Researcher: The target is a serine/threonine protein kinase, possibly one domain of it: MTMKLIGKGAFTKAYLLDSGRVQLHTCCPIKESMAWGWFPDSDLFPKLTYVDVGVYEMDYLTRVTAPKRQLNKESYKLYKALQLVYGDYDAVDYFSIYKSFEKHLEGFNELEVMLEALDACSNWGTDIGFEISPRNISVDKDGNLILADCFFHRPTLTEVRSKK

The starting minibinder is: REFTEEEREIMQKRFKRIYKFLKRKYKGDKEEIDEKARFSFLRFAASIGGDEDEAFDLFNESLAAVQ

In silico complex, binder last:
């Protein structure tokens, strides 16, 4: 079995397997919550399966390089609304992100799903961040937005950065 | 310390969403649902430094409201 490194971030190394699936090696507790099935059962999030502590598997997802062209109309509207949350300088923890989601996702069917995801993240405490840019999102064959890596645990990020 | 009214409101809304999720995930197993709901609620309350007795009262109130 061979693994090819195809991505690297602050928390995670991503490897392409011979099967065509992706194996994530990560210290991110948010990925752990996803793998244990605490995230909402929604196509908005990748489906992770548990392999080992800090090792998870998922399907290969198409990266977004041109959101307006690659996302379908409804997903692009959602993406733009989520960018307003990311641009909200007061939205820095569970409570403030919660309020920012309610404000900027008013009228979106996805509001409940986003709040459920935020709840799942908050099992690790309230010091949770939200970010969205083309590098944290993917798209399916129908142009639907997939939030591949938009939540993070601030204390873990601080710890990782202090070791560099 | 006492939870603020905003904190209490958000915690109860959070509990309702989590309880609904747990019912879908563990349907037919009320004991498992209630145990996981309790752990999630009390861990969250502790993470923000709130009074334990108040947290327990709010948990019981929240659990009763979703029955």
């Amino acid at each position: 079995m061979t693994m090819k490194l195809i991505g690297k971030g602050a928390f995670t190394k991503a490897y392409l397997l011979d099967s065509g699936r992706v194996q994530l090696h990560t210290c991110c507790p948010i990925k752990e919550s996803m793998a244990w099935g605490w995230f909402p059962d929604s196509d908005l999030f990748p489906k992770l399966t548990y392999v080992d502590v800090g090792v998870y598997e998922m399907d290969y997802l198409t990266r977004v390089t041109a959101p307006k062209r690659q996302l379908n109309k409804e997903s692009y509207k959602l993406y733009k609304a989520l960018q307003l949350v990311y641009g909200d300088y007061d939205a820095v923890d569970y409570f403030s992100i919660y309020k920012s989601f309610e404000k900027h996702l008013e009228g979106f069917n996805e509001l409940e799903v986003m709040l459920e995801a935020l709840d799942a993240c908050s099992n690790w405490g309230t010091d949770i961040g939200f970010e969205i840019s083309p590098r944290n999102i993917s798209v399916d064959k129908d142009g639907n937005l997939i939030l591949a890596d938009c939540f993070f645990h601030r204390p873990t990020l601080t710890e990782v950065r202090s070791k560099k | 310390r006492e939870f603020t009214e905003e904190e209490r409101e958000i915690m109860q809304k959070r509990f309702k969403r989590i309880y609904k999720f747990l019912k879908r995930k563990y349907k037919g197993d009320k004991e498992e649902i209630d145990e996981k709901a309790r752990f999630s609620f009390l861990r969250f309350a502790a993470s923000i430094g709130g009074d334990e007795d108040e947290a327990f009262d709010l948990f019981n109130e929240s659990l009763a409201a979703v029955q």

Modeller: All structures and outcomes here are computed predictions, with no experimental confirmation.

Researcher: Binder F44, on helix 2, rests against target Y94, F95, S122 and T126. Does F44Q improve predicted binding?

Modeller: No, predicted binding is far worse. Of those four, glutamine keeps only T126, probably because a polar amide cannot replace a ring against aromatic neighbours. The start remains the baseline.

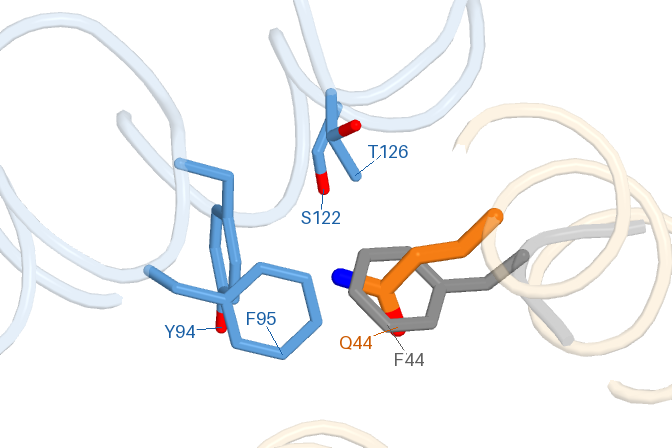
F44Q beside target Y94, F95, S122 and T126, with the old side chain gray, the new orange and target residues blue. Only one of the repeated predictions is pictured each time, with dashes for its possible hydrogen bonds; only those that persist from model to model count as bonds in the text.

Researcher: Binder R17, on helix 1, hydrogen-bonds to target Y94, touches L115 and forms a salt bridge with D119. Is R17N a downgrade?

Modeller: Yes, a large predicted downgrade. Asparagine touches target E116 and hydrogen-bonds to D119, which apparently does not make up for arginine's contacts in this setting.

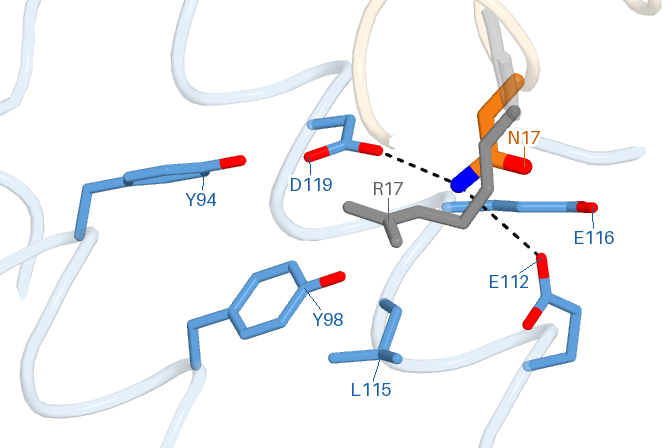
R17N near target Y94, L115, E116 and D119.

Researcher: Binder I10, on helix 1, lies against target F95 and Y98. Could I10V/F44S, which also replaces the ring beside F95, boost predicted affinity?

Modeller: No, modelled affinity falls sharply. Valine meets target Y94 and F95, while serine only grazes S122 and T126. Losing the ring is a plausible cause, though the edits are not separated.

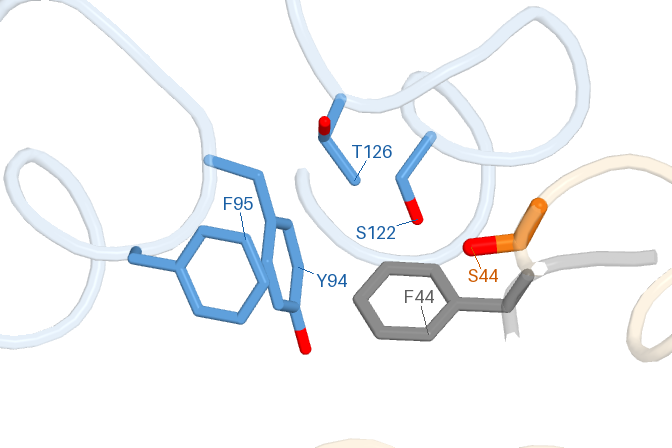
F44S beside target Y94, F95, S122 and T126.

Researcher: Binder R14, on helix 1, contacts target Y94 and D119 and hydrogen-bonds to S122 and N123. Is complex formation favoured or disfavoured by R14G/R17Y?

Modeller: Strongly disfavoured in the prediction, with no reliable placement of the binder. Removing two positive charges near target D119 may contribute, and glycine may loosen the helix.

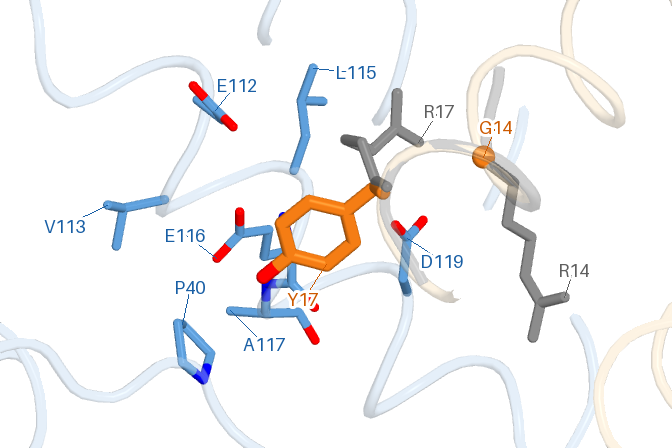
R14G/R17Y laid onto the baseline's pose, near target L115, E116 and D119.

Researcher: Binder R43, on helix 2, hydrogen-bonds to the backbone of target N123, a residue that binder R14 also reaches. Does R14E/R43K bind better in the model?

Modeller: No, predicted binding is much worse, and the pose is uncertain. Glutamate could repel target D119, but this pair cannot apportion the blame.

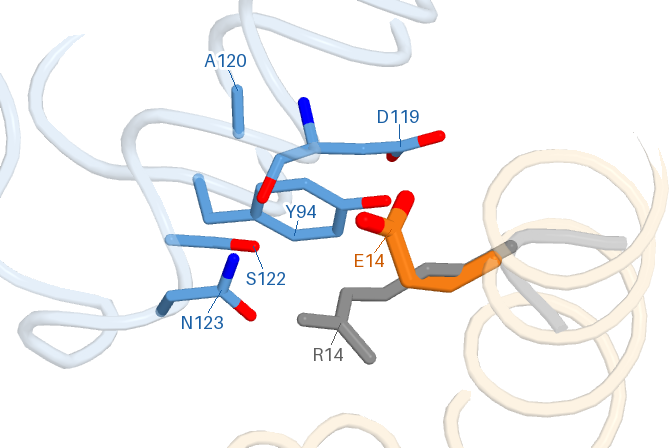
R14E laid onto the baseline's pose, near target Y94, D119, S122 and N123.

Researcher: Binder R24, on helix 1, forms a salt bridge with target E116. Should R24Y count as a downgrade?

Modeller: No, it is predicted to be a lateral move, and the baseline stays. Tyrosine finds no lasting contact, suggesting that this salt bridge is dispensable.

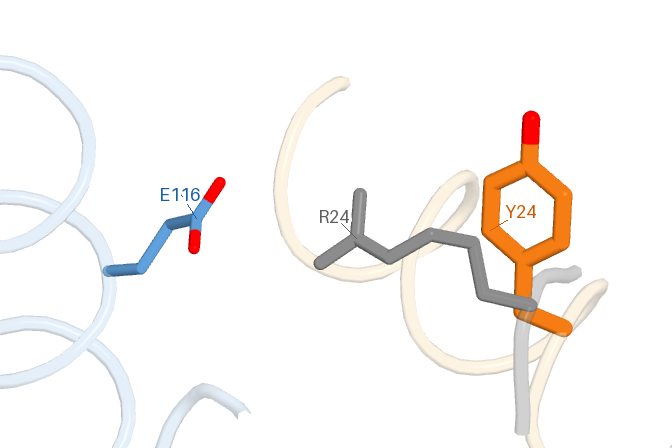
R24Y beside target E116.

Researcher: Could R17M, replacing the arginine that meets target Y94, L115 and D119, raise predicted affinity?

Modeller: No, modelled affinity drops. Methionine only brushes target D119, and binder E6, E7 and I10 lose contacts with target K99, F95 and Y98, respectively. The cost may therefore spread along helix 1.

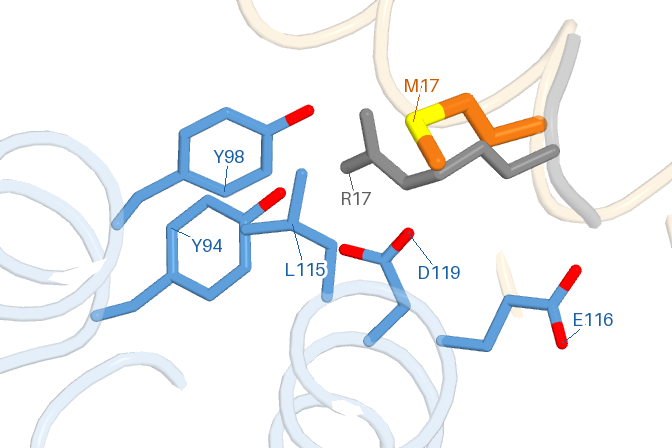
R17M near target Y94, L115 and D119.

Researcher: Binder K25, on helix 1, hydrogen-bonds to the backbone of G37 in a target loop. Does K25N favour or disfavour the complex?

Modeller: The prediction disfavours it. Asparagine makes no stable contact and is probably too short to reach that backbone.

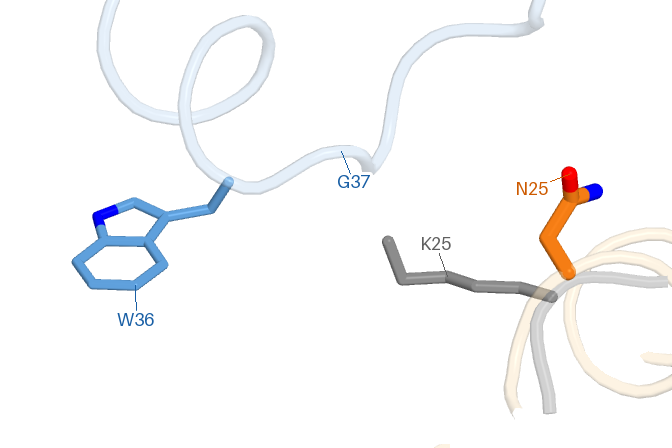
K25N beside target W36 and G37.

Researcher: R17K/R24P replaces the arginines paired with target D119 and E116. Does predicted binding go up?

Modeller: No, predicted binding falls steeply, leaving no dependable pose. Proline could disrupt helix 1, although its effect is not separated from lysine's.

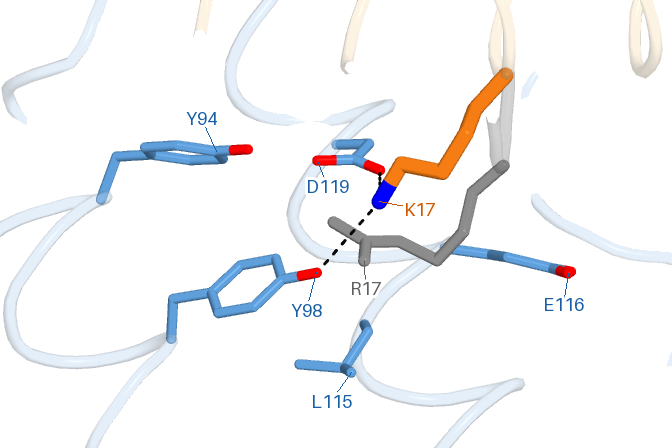
R17K near target Y94, L115, E116 and D119.

Researcher: Is R14Y a step down, given that arginine's contacts with target Y94, D119, S122 and N123?

Modeller: Yes, a large predicted step down, and the binder cannot be placed with confidence. A rigid, neutral ring presumably cannot reproduce arginine's charge and hydrogen bonding.

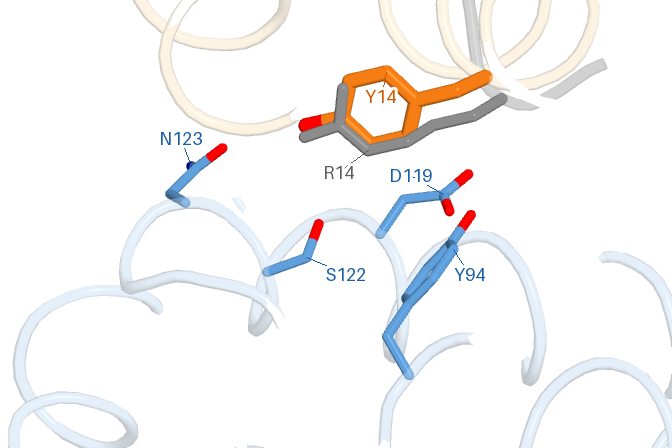
R14Y among target Y94, D119, S122 and N123.

Researcher: Binder F21, on helix 1, leans on target W38. Could F21V strengthen modelled binding?

Modeller: Yes, predicted binding strengthens, and this variant becomes the baseline. Valine touches target P40 and E116, while binder R14 gains a hydrogen bond to the target's D119 backbone and binder R17 gains one to target Y98. The smaller side chain may let the helix settle differently, though some packing elsewhere is lost.

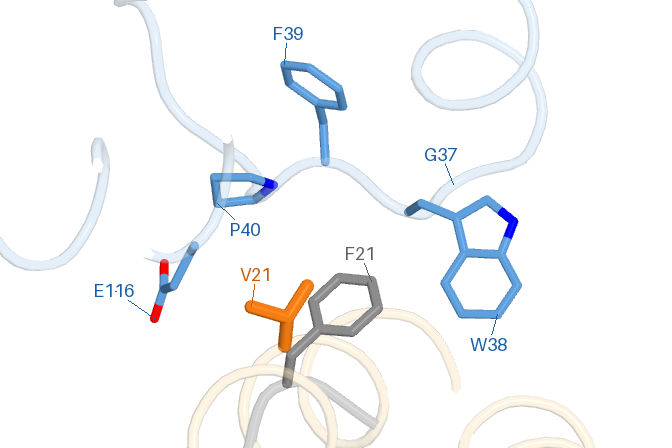
F21V near target W38, P40 and E116.

Researcher: Binder S40, on helix 2, now touches target W38 and hydrogen-bonds to N123. Is the complex favoured or disfavoured by S40N?

Modeller: Favoured in the prediction, so S40N joins the baseline. Asparagine keeps the bond to target N123, and binder E6, E7 and I10 gain packing against target K99, F95 and Y98. That may outweigh the hydrogen bonds lost by binder R14 and R17.

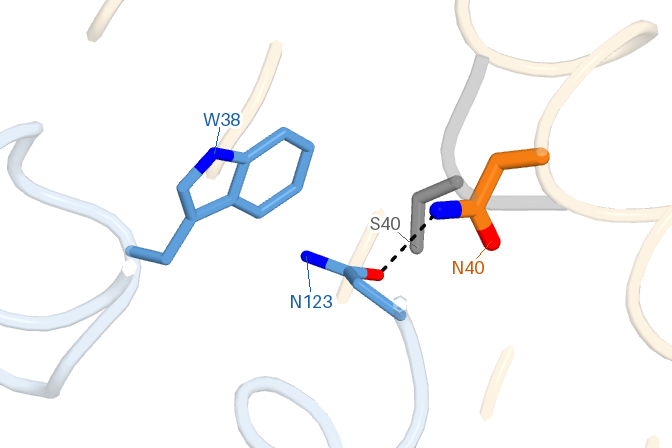
S40N beside target W38 and N123.

Researcher: On helix 1, binder Q12 has no regular partner, while R17 touches target L115 and E116 and pairs with D119. Does Q12K/R17A improve predicted binding?

Modeller: Yes, predicted binding goes up, and both edits enter the baseline. Binder K12 makes no steady contact, and A17 sits against target D119. Binder K13 gains packing with target Y98 and a salt bridge to E102, while binder K20 pairs with target E116. Alanine may make room for these lysines to engage, but neither edit can be credited alone.

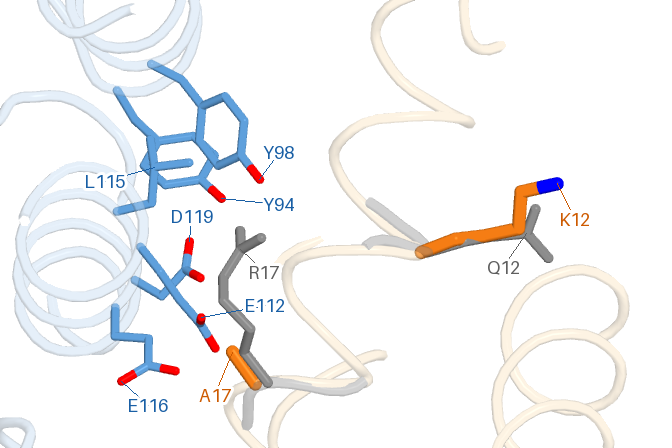
Q12K/R17A with target Y98, L115, E116 and D119.

Researcher: Binder K25 now hydrogen-bonds to the backbone of target W36 and touches W38. Is K25L a downgrade?

Modeller: Yes, a severe one in the model. Leucine lies against target G37 and W38, but its side chain cannot donate a hydrogen bond, which this loop seems to reward.

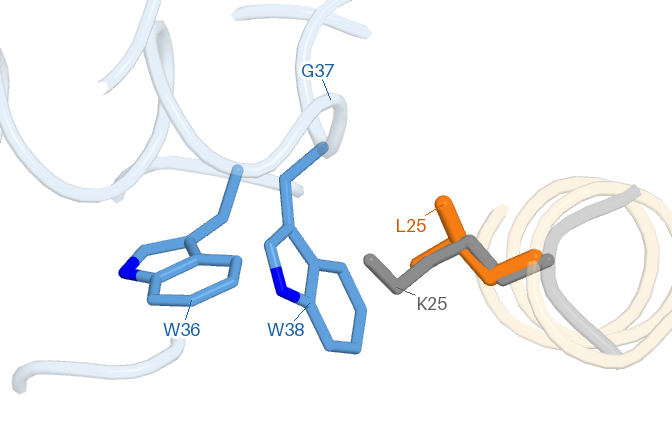
K25L beside target W36, G37 and W38.

Researcher: Binder L22, on helix 1, also contacts target W38. Could L22Y boost expected affinity?

Modeller: No, predicted affinity stays about level, so the baseline keeps leucine. Tyrosine still meets target W38, now joined by binder I18, suggesting that either side chain covers it adequately.

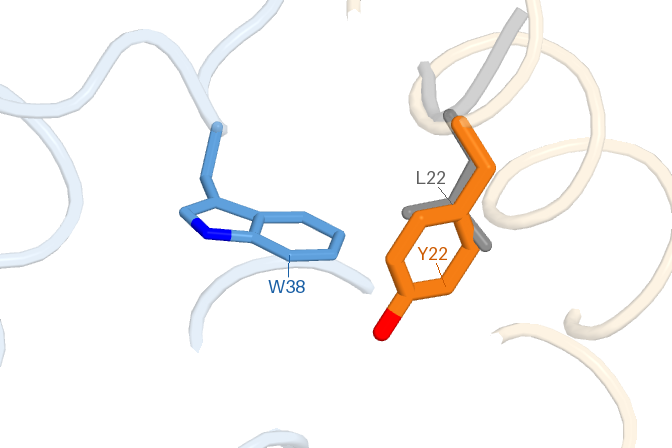
L22Y beside target W38.

Researcher: Binder R14 still touches target Y94 and D119 and hydrogen-bonds to S122. Does R14E alone favour or disfavour the complex?

Modeller: It strongly disfavours the predicted complex, and no trustworthy pose emerges. The charge reversal suffices by itself on this baseline, plausibly through repulsion from target D119 and loss of arginine's contacts.

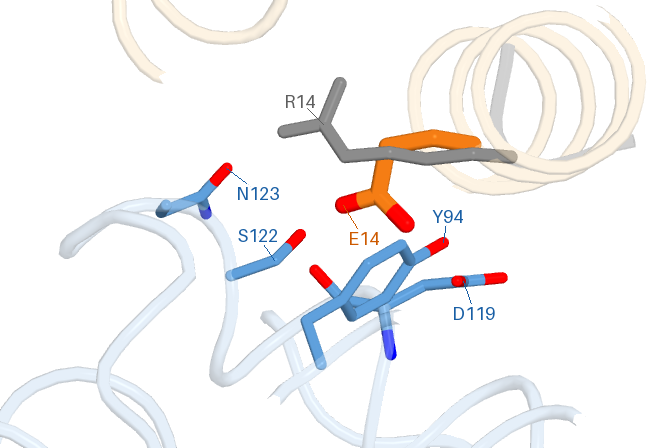
R14E laid onto the baseline's pose, near target Y94, D119 and S122.

Researcher: Binder R43 now only grazes target N123, while binder F44 retains its four partners. Is R43K/F44S predicted to bind better?

Modeller: No, modelled binding is far weaker, with the binder's placement unresolved. Every variant that loses this phenylalanine fares badly, which points to F44S without isolating it.

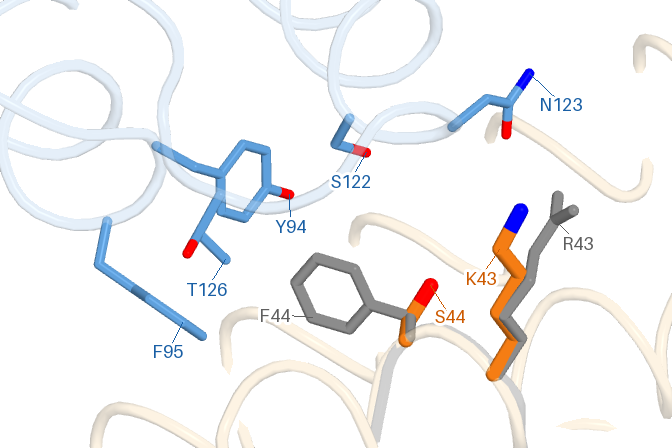
R43K/F44S laid onto the baseline's pose, near target Y94, F95, N123 and T126.

Researcher: Binder N40 hydrogen-bonds to target N123. Should N40L be considered a downgrade?

Modeller: Yes, a predicted downgrade. Leucine touches target W38 instead. Although binder R43 regains its bond to the backbone of target N123, a polar partner at binder position 40 appears preferable.

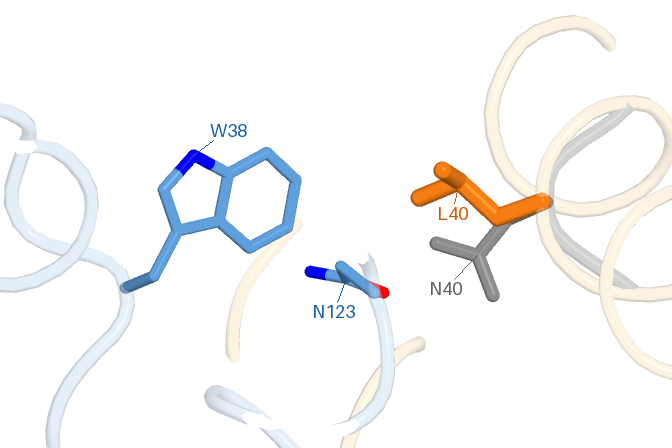
N40L beside target W38 and N123.

Researcher: Could R43S, replacing the arginine that skims target N123, increase predicted affinity?

Modeller: No, expected affinity is about the same, and the baseline stays. Serine has no persistent contact, and binder I18 and I48 lose touch with target D119 and T126, respectively. The arginine seems to contribute little.

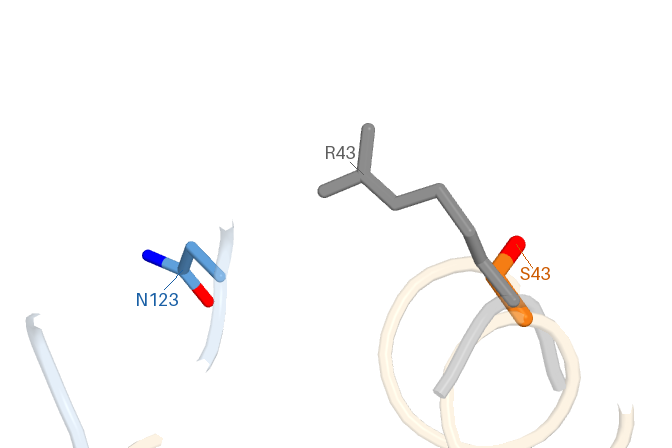
R43S beside target N123.

Researcher: Which design is best overall?

Modeller: The one carrying Q12K/R17A/F21V/S40N, which has a confidently modelled interface and is predicted to bind far better than the start: REFTEEEREIMKKRFKAIYKVLKRKYKGDKEEIDEKARFNFLRFAASIGGDEDEAFDLFNESLAAVQ

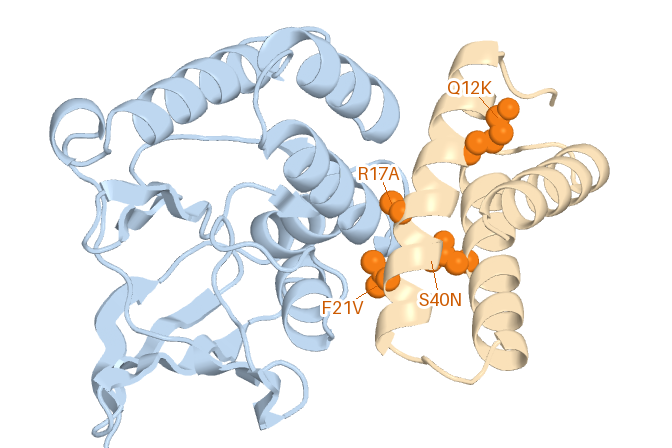
The final complex, with the target pale blue, the binder pale orange and the side chains of Q12K/R17A/F21V/S40N as orange spheres.

Researcher: What does this target want from a binder?

Modeller: The predictions favour two anchors on the binder: arginine at 14, beside target D119 and S122, and phenylalanine at 44, against target Y94 and F95. Hydrophobic binder residues I10, M11 and I48 add cover around target F95. They also favour a long hydrogen-bond donor such as lysine at 25 for the backbone around target W36 and G37, and a polar residue at 40, preferably asparagine, for target N123.

Valine is preferred to phenylalanine at binder position 21. Alanine at 17 works alongside Q12K, with binder K13 and K20 reaching target E102, E112 and E116. Binder positions 22, 24 and 43 appear more forgiving, accepting tyrosine, tyrosine and serine, respectively.

The predictions argue against glutamate or tyrosine at 14, smaller polar residues at 44, asparagine or methionine at 17, asparagine or leucine at 25, leucine at 40 and, less certainly, glycine or proline within helix 1.